# A minibinder for glucose 1-dehydrogenase, change by change

The starting design is a 66-residue, four-helix minibinder that sits against glucose 1-dehydrogenase from Chloroflexota, an enzyme that oxidizes glucose using NAD(P)+.

Target sequence: MTRLAGRVALITGAGRGIGRGIALGYAREGANLVLVSRTASELEEVAAEARAAGVEALVAAADVRDEAAVQGAVQAAREQFGRIDVLVNAAGIPMVSPTAELPLESWRRAIDVNLTGTFLFCQAAGRIMIEQGRGAIINIGSIHSFQGIPQRAAYAASKGGVLQFTRSLAVEWAPLGVRVNMIAPGWIRTPLQDDLVAQGKLDRAPIIARTPARRMGEVSDIVGPAIFLASDEAAFIVGEMLVVDGGWGVYGFL

Starting design: SEYYLTAEELYGGDGSDDPAEVAFNLAKLLAKSKNPFRRFFIFLLIVDMMQEDEFDEEKFKELLKQ

The predicted pose of the binder on its target:
């Protein structure tokens, strides 16, 4: 399959999890990659896999909160590839606290990574996409972009902010040839969870029982939607939040 | 409430709000909790924290060895 052949895709959070999965899925579809996270060694592993799939990969270690580093990563992509066709913002940080006791600095950290970091990459890559007259941006949100859960107020505010930022940017940039959309994942299985389940320290059964699809999501469940939204098949999809959660968010029964 | 965790439960005695330390405190709390709704809430928080790329998995694994 070569649905993204010849495209240049910049992915944040690319060293693990959803971002890594999307990066490798894009490589299998023929996209050249710019891989961003704070951890260069993880990015080099992803880059090696991407190159083995027959595409080019640029490692650009950066903290998404650092404007100069963001601009440097985008400039490096421009220098090596001459374009950026797709941006995936998958970097994120968790934040759990009783809201009454949440330190302001913790609140700011959640906003800065999840929301400000999304803005900074959208701005930097978006300037290039607007100049090109073509681009696709996929922001990774959460079911908490639109649902509340106790003691996640900073996280939910940050991901809810990404939702409205996505919509506003989408309607502003659609006439300029740049599409902006969001994927809202539900409960996604990770290797660390697998280890803890095997040790008897976690039990996924309650999540599975409440999920209409009767399973945890996999990273691969996010990859297909991310490929679709980046492709020309999604040309009329603008400002959309695609919820990929096995039915969790729409289930209102016991 | 089964769906409320105190600052002491989340941060422990040292008051750290580091996500890996919070997740470790949640794991300890889960192991000793018997109420199924409270266990479900704690479990959701742990799972959700682990799927973010900025979660320090190595620090969490080191804490679990204690």
């Amino acid at each position: 399959m070569t649905r993204l052949a010849g495209r240049v895709a910049l992915i944040t959070g690319a060293g693990r999890g959803i971002g890594r999965g999307i990066a490798l899925g894009y490589a299998r579809e023929g996209a050249n990659l710019v891989l961003v996270s704070r951890t260069a060694s993880e990015l080099e592993e992803v880059a090696a896999e991407a190159r083995a799939a027959g595409v080019e990969a640029l490692v650009a270690a950066a903290d998404v909160r650092d404007e100069a580093a963001v601009q440097g990563a985008v400039q490096a992509a421009r220098e090596q590839f001459g374009r950026i066709d797709v941006l995936v913002n998958a970097a994120g940080i968790p934040m759990v606290s009783p809201t009454a006791e949440l330190p302001l600095e913790s609140w700011r950290r959640a906003i800065d990574v999840n929301l400000t970091g999304t803005f900074l990459f959208c701005q930097a890559a978006g300037r290039i996409m607007i100049e090109q007259g073509r681009g696709a941006i996929i922001n990774i949100g959460s079911i908490h972009s639109f649902q509340g859960i106790p003691q996640r107020a900073a996280y939910a505010a940050s991901k809810g902010g990404v939702l409205q930022f996505t919509r506003s940017l989408a309607v502003e940039w659609a006439p300029l040839g740049v599409r902006v959309n969001m994927i809202a994942p539900g409960w996604i299985r990770t290797p660390l969870q697998d280890d803890l389940v095997a040790q008897g320290k976690l039990d996924r059964a309650p999540i599975i029982a409440r999920t209409p699809a009767r399973r945890m999501g996999e990273v691969s469940d996010i990859v297909g939607p991310a490929i679709f939204l980046a492709s020309d098949e999604a040309a009329f999809i603008v400002g959309e939040m695609l919820v990929v959660d096995g039915g969790w968010g729409v289930y209102g029964f016991l | 409430s089964e769906y409320y965790l105190t600052a002491e439960e989340l941060y422990g005695g040292d008051g750290s709000d580091d996500p890996a330390e919070v997740a470790f405190n949640l794991a300890k709390l889960l192991a000793k909790s018997k109420n199924p709704f409270r266990r479900f809430f704690i479990f959701l928080l742990i799972v959700d924290m682990m799927q973010e790329d900025e979660f320090d998995e190595e620090k969490f694994k080191e804490l679990l060895k204690q």

The binder's third helix lies across the target's Pro150, Arg152, Trp187 and Ile207, and the loop that follows runs along target residues Ala91 to Pro94. The first helix rests near the target's Pro98, and the fourth against its Leu192. All structures and outcomes here are computed predictions, so real binding may differ.

## p.Phe43Asn

True or false: the p.Phe43Asn variant binds less tightly than the starting design? False; it is predicted to bind far more tightly.

In the third helix, Phe43 lies against the target's Leu202, Asp203, Arg204 and Ile207. Asparagine keeps Leu202 and Asp203 and adds a hydrogen bond to the Asp203 backbone, while binder Phe40, Leu44 and Val47 pick up new contacts. A small amide that pairs with backbone may suit this spot better than a bulky ring. This variant becomes the running best.

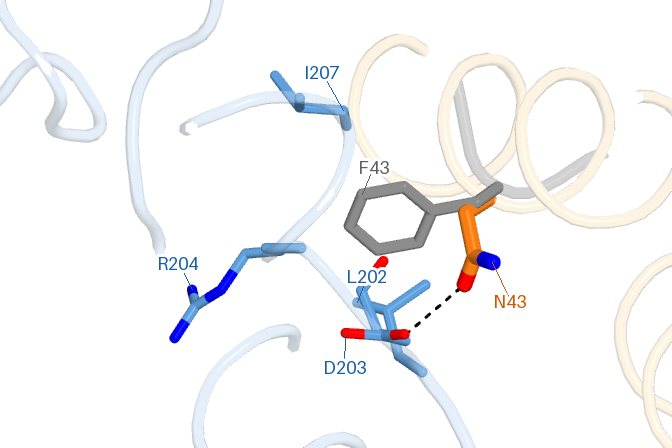
The p.Phe43Asn change beside target Leu202, Asp203, Arg204 and Ile207, with the old side chain gray, the new one orange and target residues blue. The close-ups each come from a single predicted structure, whose polar contacts are dashed; the text goes by what most predictions agree on, which may be fewer bonds.

## p.Glu54Trp

I'm tempted to drop p.Glu54Trp from the panel. Would I miss a better binder? No, predicted binding is about the same.

In the loop after the third helix, Glu54 forms a salt bridge with target Arg38 but sits near the like-charged Asp63. Tryptophan keeps the backbone hydrogen bond to target Gly92 and spreads onto Asp63, Arg65 and Val113. Extra packing and less repulsion may simply offset the lost salt bridge. The running best stands.

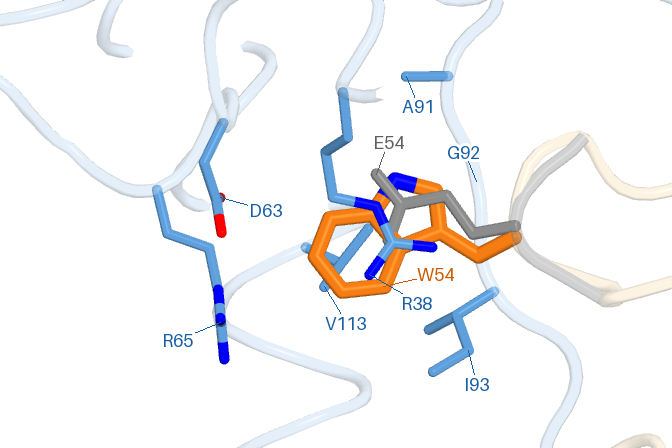
The p.Glu54Trp change among target Arg38, Asp63, Arg65, Gly92 and Val113.

## p.Met50Leu

Is p.Met50Leu worth synthesizing for tighter binding? Probably not; modelled binding looks unchanged.

Met50, in the third helix, touches target Leu192, Gln193 and Leu196. Leucine is also hydrophobic but shorter, and it no longer reaches Leu196, apparently at little cost. Methionine stays.

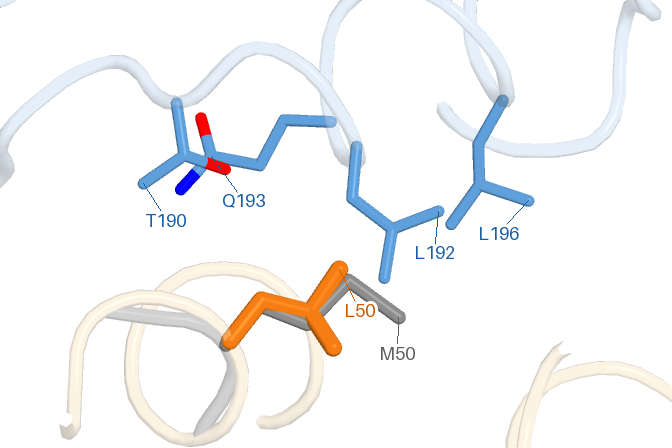
The p.Met50Leu change near target Leu192, Gln193 and Leu196.

## p.Tyr11Trp + p.Val47Thr + p.Glu54Leu

What's the call on p.Tyr11Trp + p.Val47Thr + p.Glu54Leu: keep, cut or indifferent? Indifferent; computed binding is flat.

Trp11, in the first helix, trades target Pro98 for Glu101. The more polar Thr47 keeps its backbone hydrogen bond to target Gln193 but leaves Trp187 and Leu202, and Leu54 gives up the salt bridge to target Arg38. The contacts don't explain why these losses are tolerated. None of the changes carries forward.

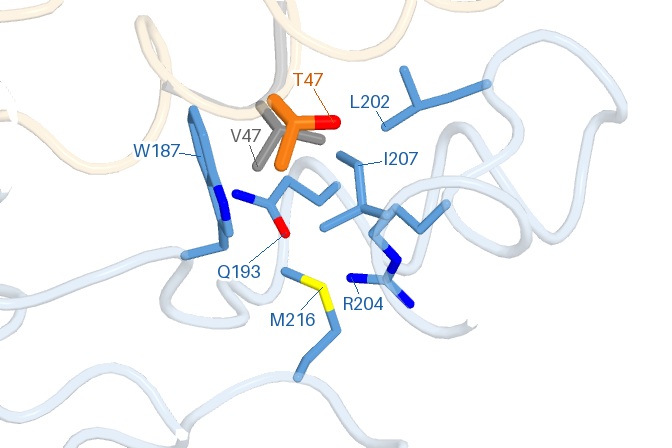
The p.Val47Thr change among target Trp187, Gln193, Leu202, Arg204 and Ile207.

## p.Leu44Ile + p.Met50Asn + p.Asp53Lys

Does p.Leu44Ile + p.Met50Asn + p.Asp53Lys help or hurt? It hurts, with a large drop in predicted binding.

Ile44 trades target Ile149 for Ile207. Asn50 hydrogen-bonds to target Thr190 and Gln193 but leaves Leu196, and binder Val47 loses its own bond to Gln193. In the loop, Lys53 gives up aspartate's hydrogen bond to the target's Gly92 backbone and puts a positive charge beside Arg16. Repulsion is a plausible cause, though no change is isolated. All are discarded.

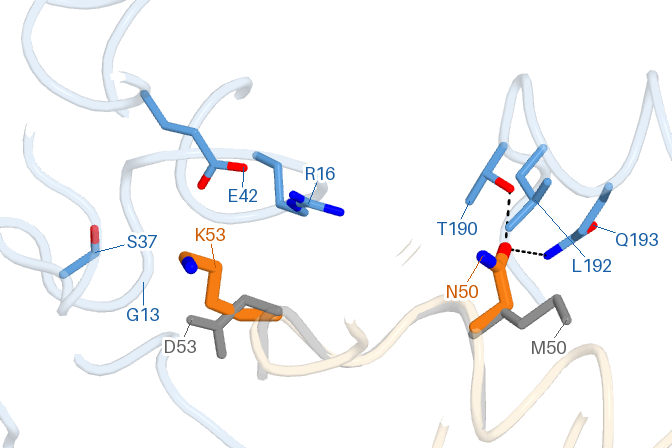
The p.Asp53Lys and p.Met50Asn changes with target Gly13, Arg16, Thr190, Leu192 and Gln193.

## p.Leu5Tyr + p.Ala7Glu + p.Asp53Gln

I need a binder at least as good as the running best. Does p.Leu5Tyr + p.Ala7Glu + p.Asp53Gln clear that bar? No, it is predicted to fall short.

Near the binder's N-terminus, Tyr5 touches target Gln151 but loses the backbone hydrogen bond to it. Glu7 brings a negative charge close to target Glu101, and Gln53 lacks the bond to target Gly92. Any of these could contribute, and the variant is set aside.

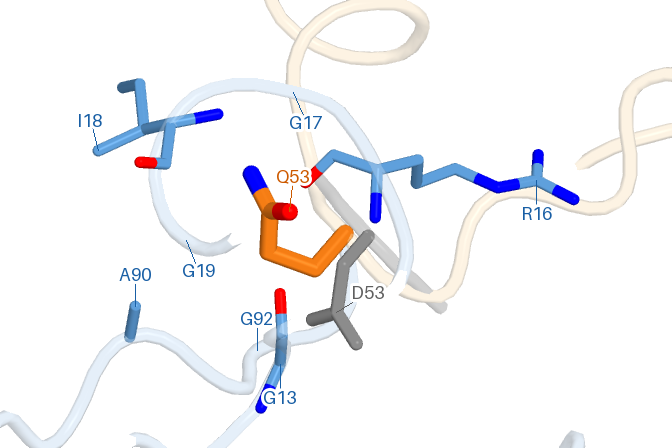
The p.Asp53Gln change near target Gly13, Arg16, Gly17 and Gly92.

## p.Phe41Tyr

True or false: p.Phe41Tyr binds less tightly than the running best? False; expected binding is roughly equal.

The third-helix ring still rests on target Ile149 and Pro150, and tyrosine adds hydrogen bonds to the Pro150 backbone and Gln151. Such bonds may only replace those the groups would make with water. Phenylalanine stays.

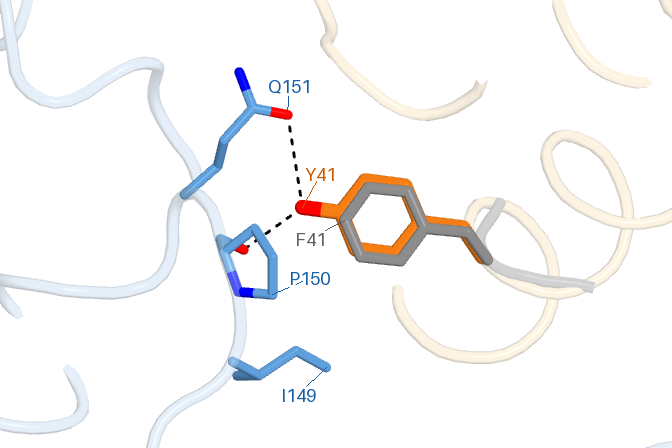
The p.Phe41Tyr change beside target Ile149, Pro150 and Gln151.

## p.Leu5Pro + p.Ala27Val + p.Glu54Trp

Would dropping p.Leu5Pro + p.Ala27Val + p.Glu54Trp mean missing a better binder? Yes, keep it; it is predicted to bind better.

Pro5 preserves the backbone hydrogen bond to target Gln151 and may stiffen its own loop. In the second helix, Val27 reaches target Lys201, where alanine has no lasting contact. Trp54 again trades the salt bridge for broader packing on target Asp63, Arg65 and Val113. Since tryptophan alone makes no clear difference, the gain probably involves Pro5, Val27 or the combination. The variant becomes the running best.

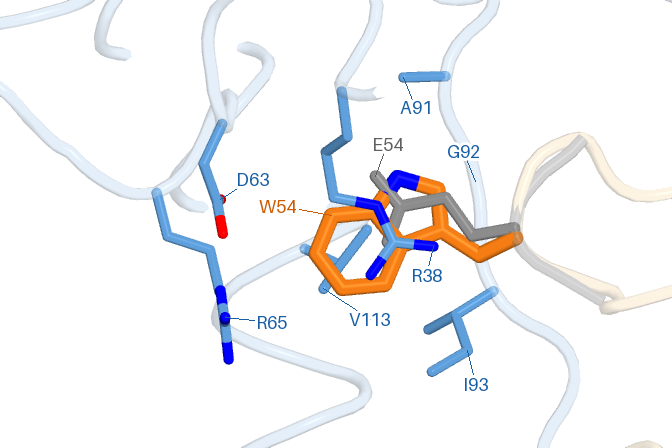
The p.Glu54Trp change against target Arg38, Asp63, Arg65, Ile93 and Val113.

## p.Phe41Tyr

Is p.Phe41Tyr worth making on this background for tighter binding? Probably not; predicted affinity holds level.

Phe41 now already touches target Gln151. Tyrosine again bonds to that residue and the Pro150 backbone, with no evident benefit, so it is not adopted.

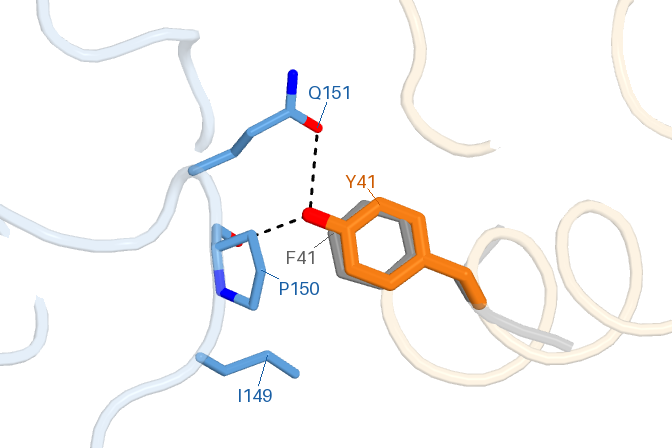
The p.Phe41Tyr change with target Ile149, Pro150 and Gln151.

## p.Asp53Thr

Keep, cut or indifferent on p.Asp53Thr? Indifferent; modelled binding hardly moves.

In the running best, Asp53 touches target Gly13 and Ala91 and no longer bonds to Gly92. Threonine stays on Gly13 and hydrogen-bonds to the target backbone at Ala90 and Gly92. A negative charge therefore seems optional here, though aspartate remains.

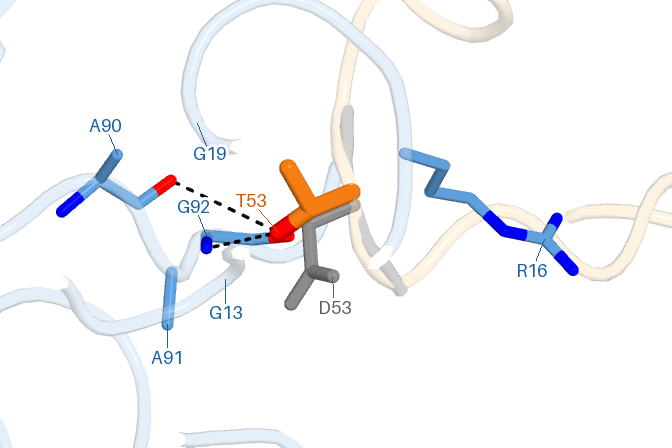
The p.Asp53Thr change among target Gly13, Ala90, Ala91 and Gly92.

## p.Ala7Val + p.Leu30Glu + p.Leu44Val

Does p.Ala7Val + p.Leu30Glu + p.Leu44Val help or hurt? Neither, according to the prediction.

Val7 keeps alanine's contacts with target Pro98 and Glu101, and Glu30 only grazes target Lys201. The shorter Val44 loses target Trp248 but holds Trp187 and Ile207, which may be enough. The running best is unchanged.

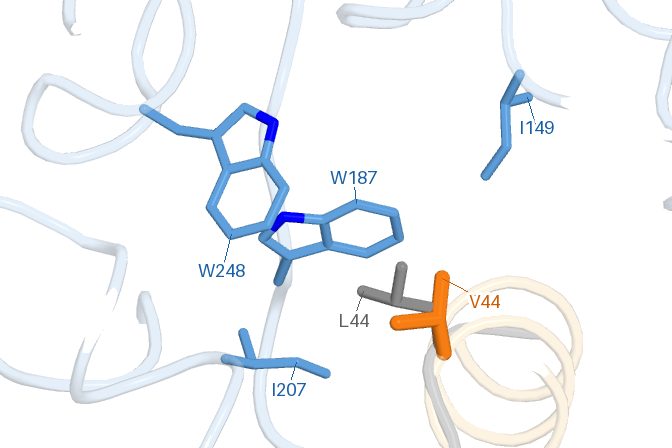
The p.Leu44Val change near target Ile149, Trp187, Ile207 and Trp248.

## p.Met49Ile

Is p.Met49Ile at least as good as the running best? Yes, it is expected to match it.

Both side chains reach from the third helix to target Pro94 and Val96, suggesting that this nonpolar patch accepts either shape. Methionine is retained.

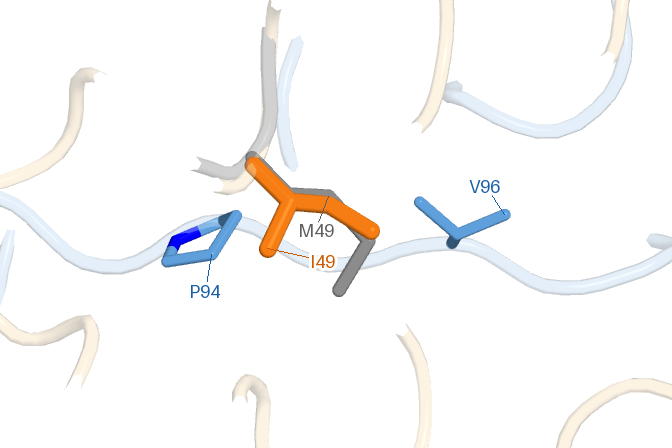
The p.Met49Ile change against target Pro94 and Val96.

## p.Leu29Val + p.Phe41Tyr + p.Met50Leu

True or false: p.Leu29Val + p.Phe41Tyr + p.Met50Leu loosens binding? False; computed binding is on a par with the running best.

Binder position 29 has no consistent target contact with either side chain. Tyr41 makes its familiar hydrogen bonds, and Leu50 lets go of target Leu196, which binder Leu64 now touches, perhaps compensating. Nothing carries forward.

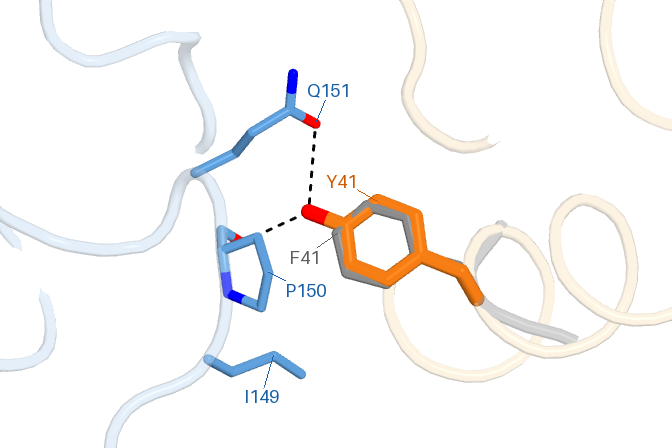
The p.Phe41Tyr change alongside target Ile149, Pro150 and Gln151.

## p.Tyr11Phe + p.Pro19Asp + p.Phe41Tyr

If I skip p.Tyr11Phe + p.Pro19Asp + p.Phe41Tyr, do I lose a better binder? No, it is predicted to bind about as well.

Lacking a hydroxyl, Phe11 touches target Ser97 without bonding to it. Asp19, in the second helix, keeps target Pro94 but loses Ile93. Tyr41 gains its hydrogen bonds and leaves target Ile149. These shifts may be small or may cancel, and the running best stands.

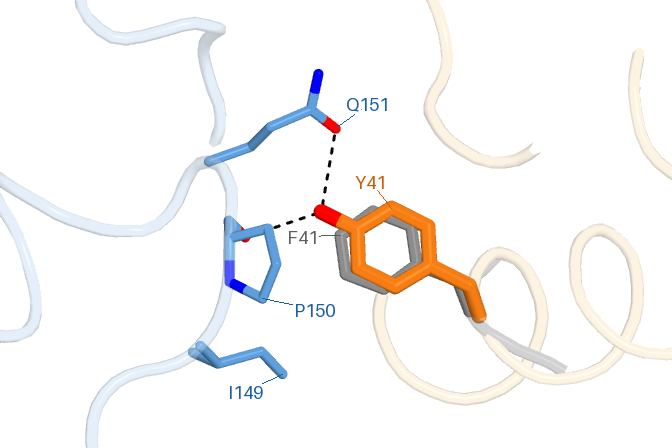
The p.Phe41Tyr change near target Ile149, Pro150 and Gln151.

## p.Met50Leu

For tighter binding, is p.Met50Leu alone worth synthesizing now? Probably not; the prediction is essentially unchanged.

Leucine again holds target Leu192 and Gln193, while binder Leu64 picks up the vacated Leu196. Methionine's extra reach appears dispensable, but it stays.

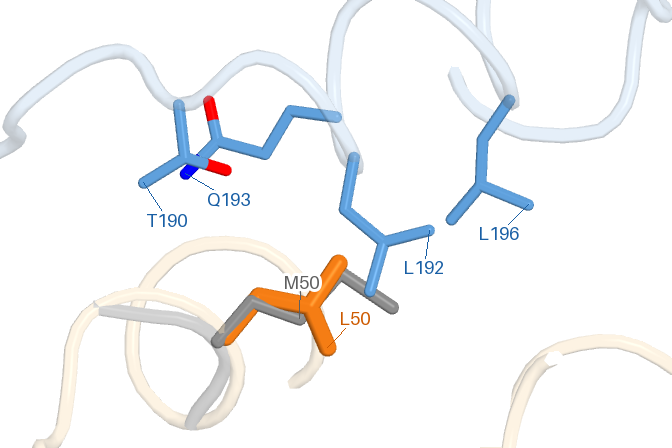
The p.Met50Leu change beside target Thr190, Leu192, Gln193 and Leu196.

## p.Leu30Tyr

What about p.Leu30Tyr: keep, cut or indifferent? Indifferent; expected binding is flat.

Leu30, in the second helix, only brushes target Lys201 and Leu202. The larger tyrosine settles against Lys201, but this contact may be too peripheral to matter. Leucine remains.

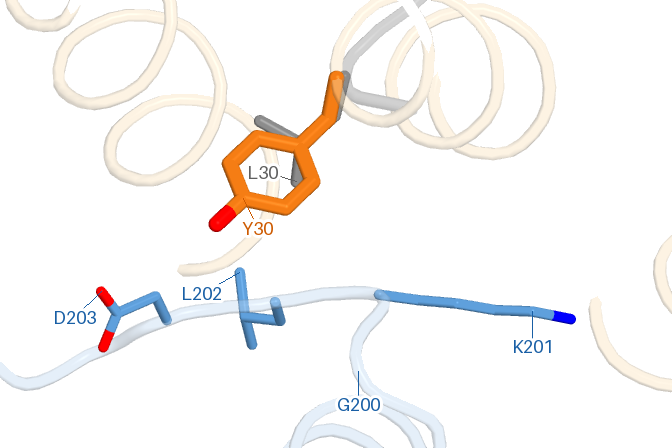
The p.Leu30Tyr change by target Lys201 and Leu202.

## p.Phe40Ile

Does p.Phe40Ile help or hurt? Neither; modelled binding is similar.

Phe40 lies on target Pro206 and Ile207, and isoleucine keeps only Pro206. Its third-helix neighbours Phe41, Leu44 and Val47 also shed contacts, so the contacts don't explain the level result. The change is not adopted.

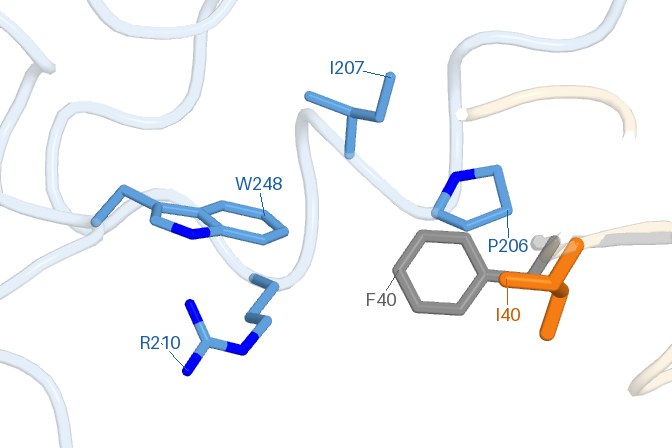
The p.Phe40Ile change near target Pro206, Ile207, Arg210 and Trp248.

## The resulting design

The overall best carries p.Leu5Pro + p.Ala27Val + p.Phe43Asn + p.Glu54Trp. It is predicted to bind far better than the starting design, with a confidently modelled interface.

Final design: SEYYPTAEELYGGDGSDDPAEVAFNLVKLLAKSKNPFRRFFINLLIVDMMQEDWFDEEKFKELLKQ

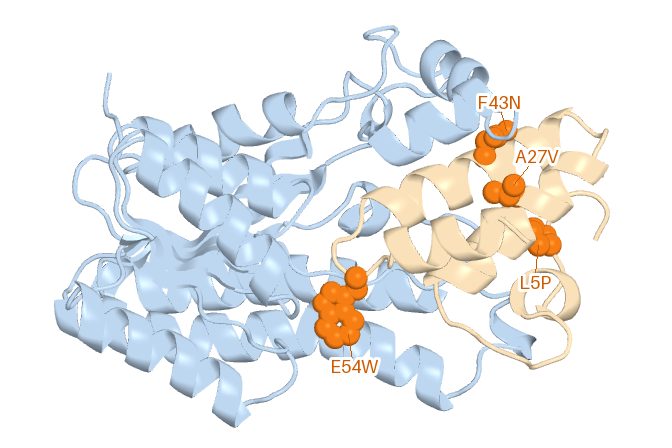
The whole complex, with the target pale blue, the binder pale orange and the side chains that differ from the start as orange spheres.

## What this target wants

The predictions favor an interface built on the binder's third helix and the following loop. The clearest preference is for a small amide over an aromatic ring at position 43, where asparagine bonds to the target's Asp203 backbone. Pro5, Val27 and Trp54 are favored as a set.

Hydrophobic side chains at binder positions 40, 41, 44, 47, 49 and 50 supply packing and tolerate modest changes of shape, while an added hydroxyl at 41 brings no predicted gain. Binder Asp48 pairs with target His144 and Arg152, Gln51 with the target backbone at Gly186 and Ile188, and Glu52 with target Tyr155. These polar residues are never varied, so their importance is inferred from structure alone.

At binder position 53, the predictions accept a short polar side chain, aspartate or threonine. They suggest avoiding lysine or glutamine there, and an acid at position 7 beside target Glu101, although each of those warnings comes from a variant with several changes.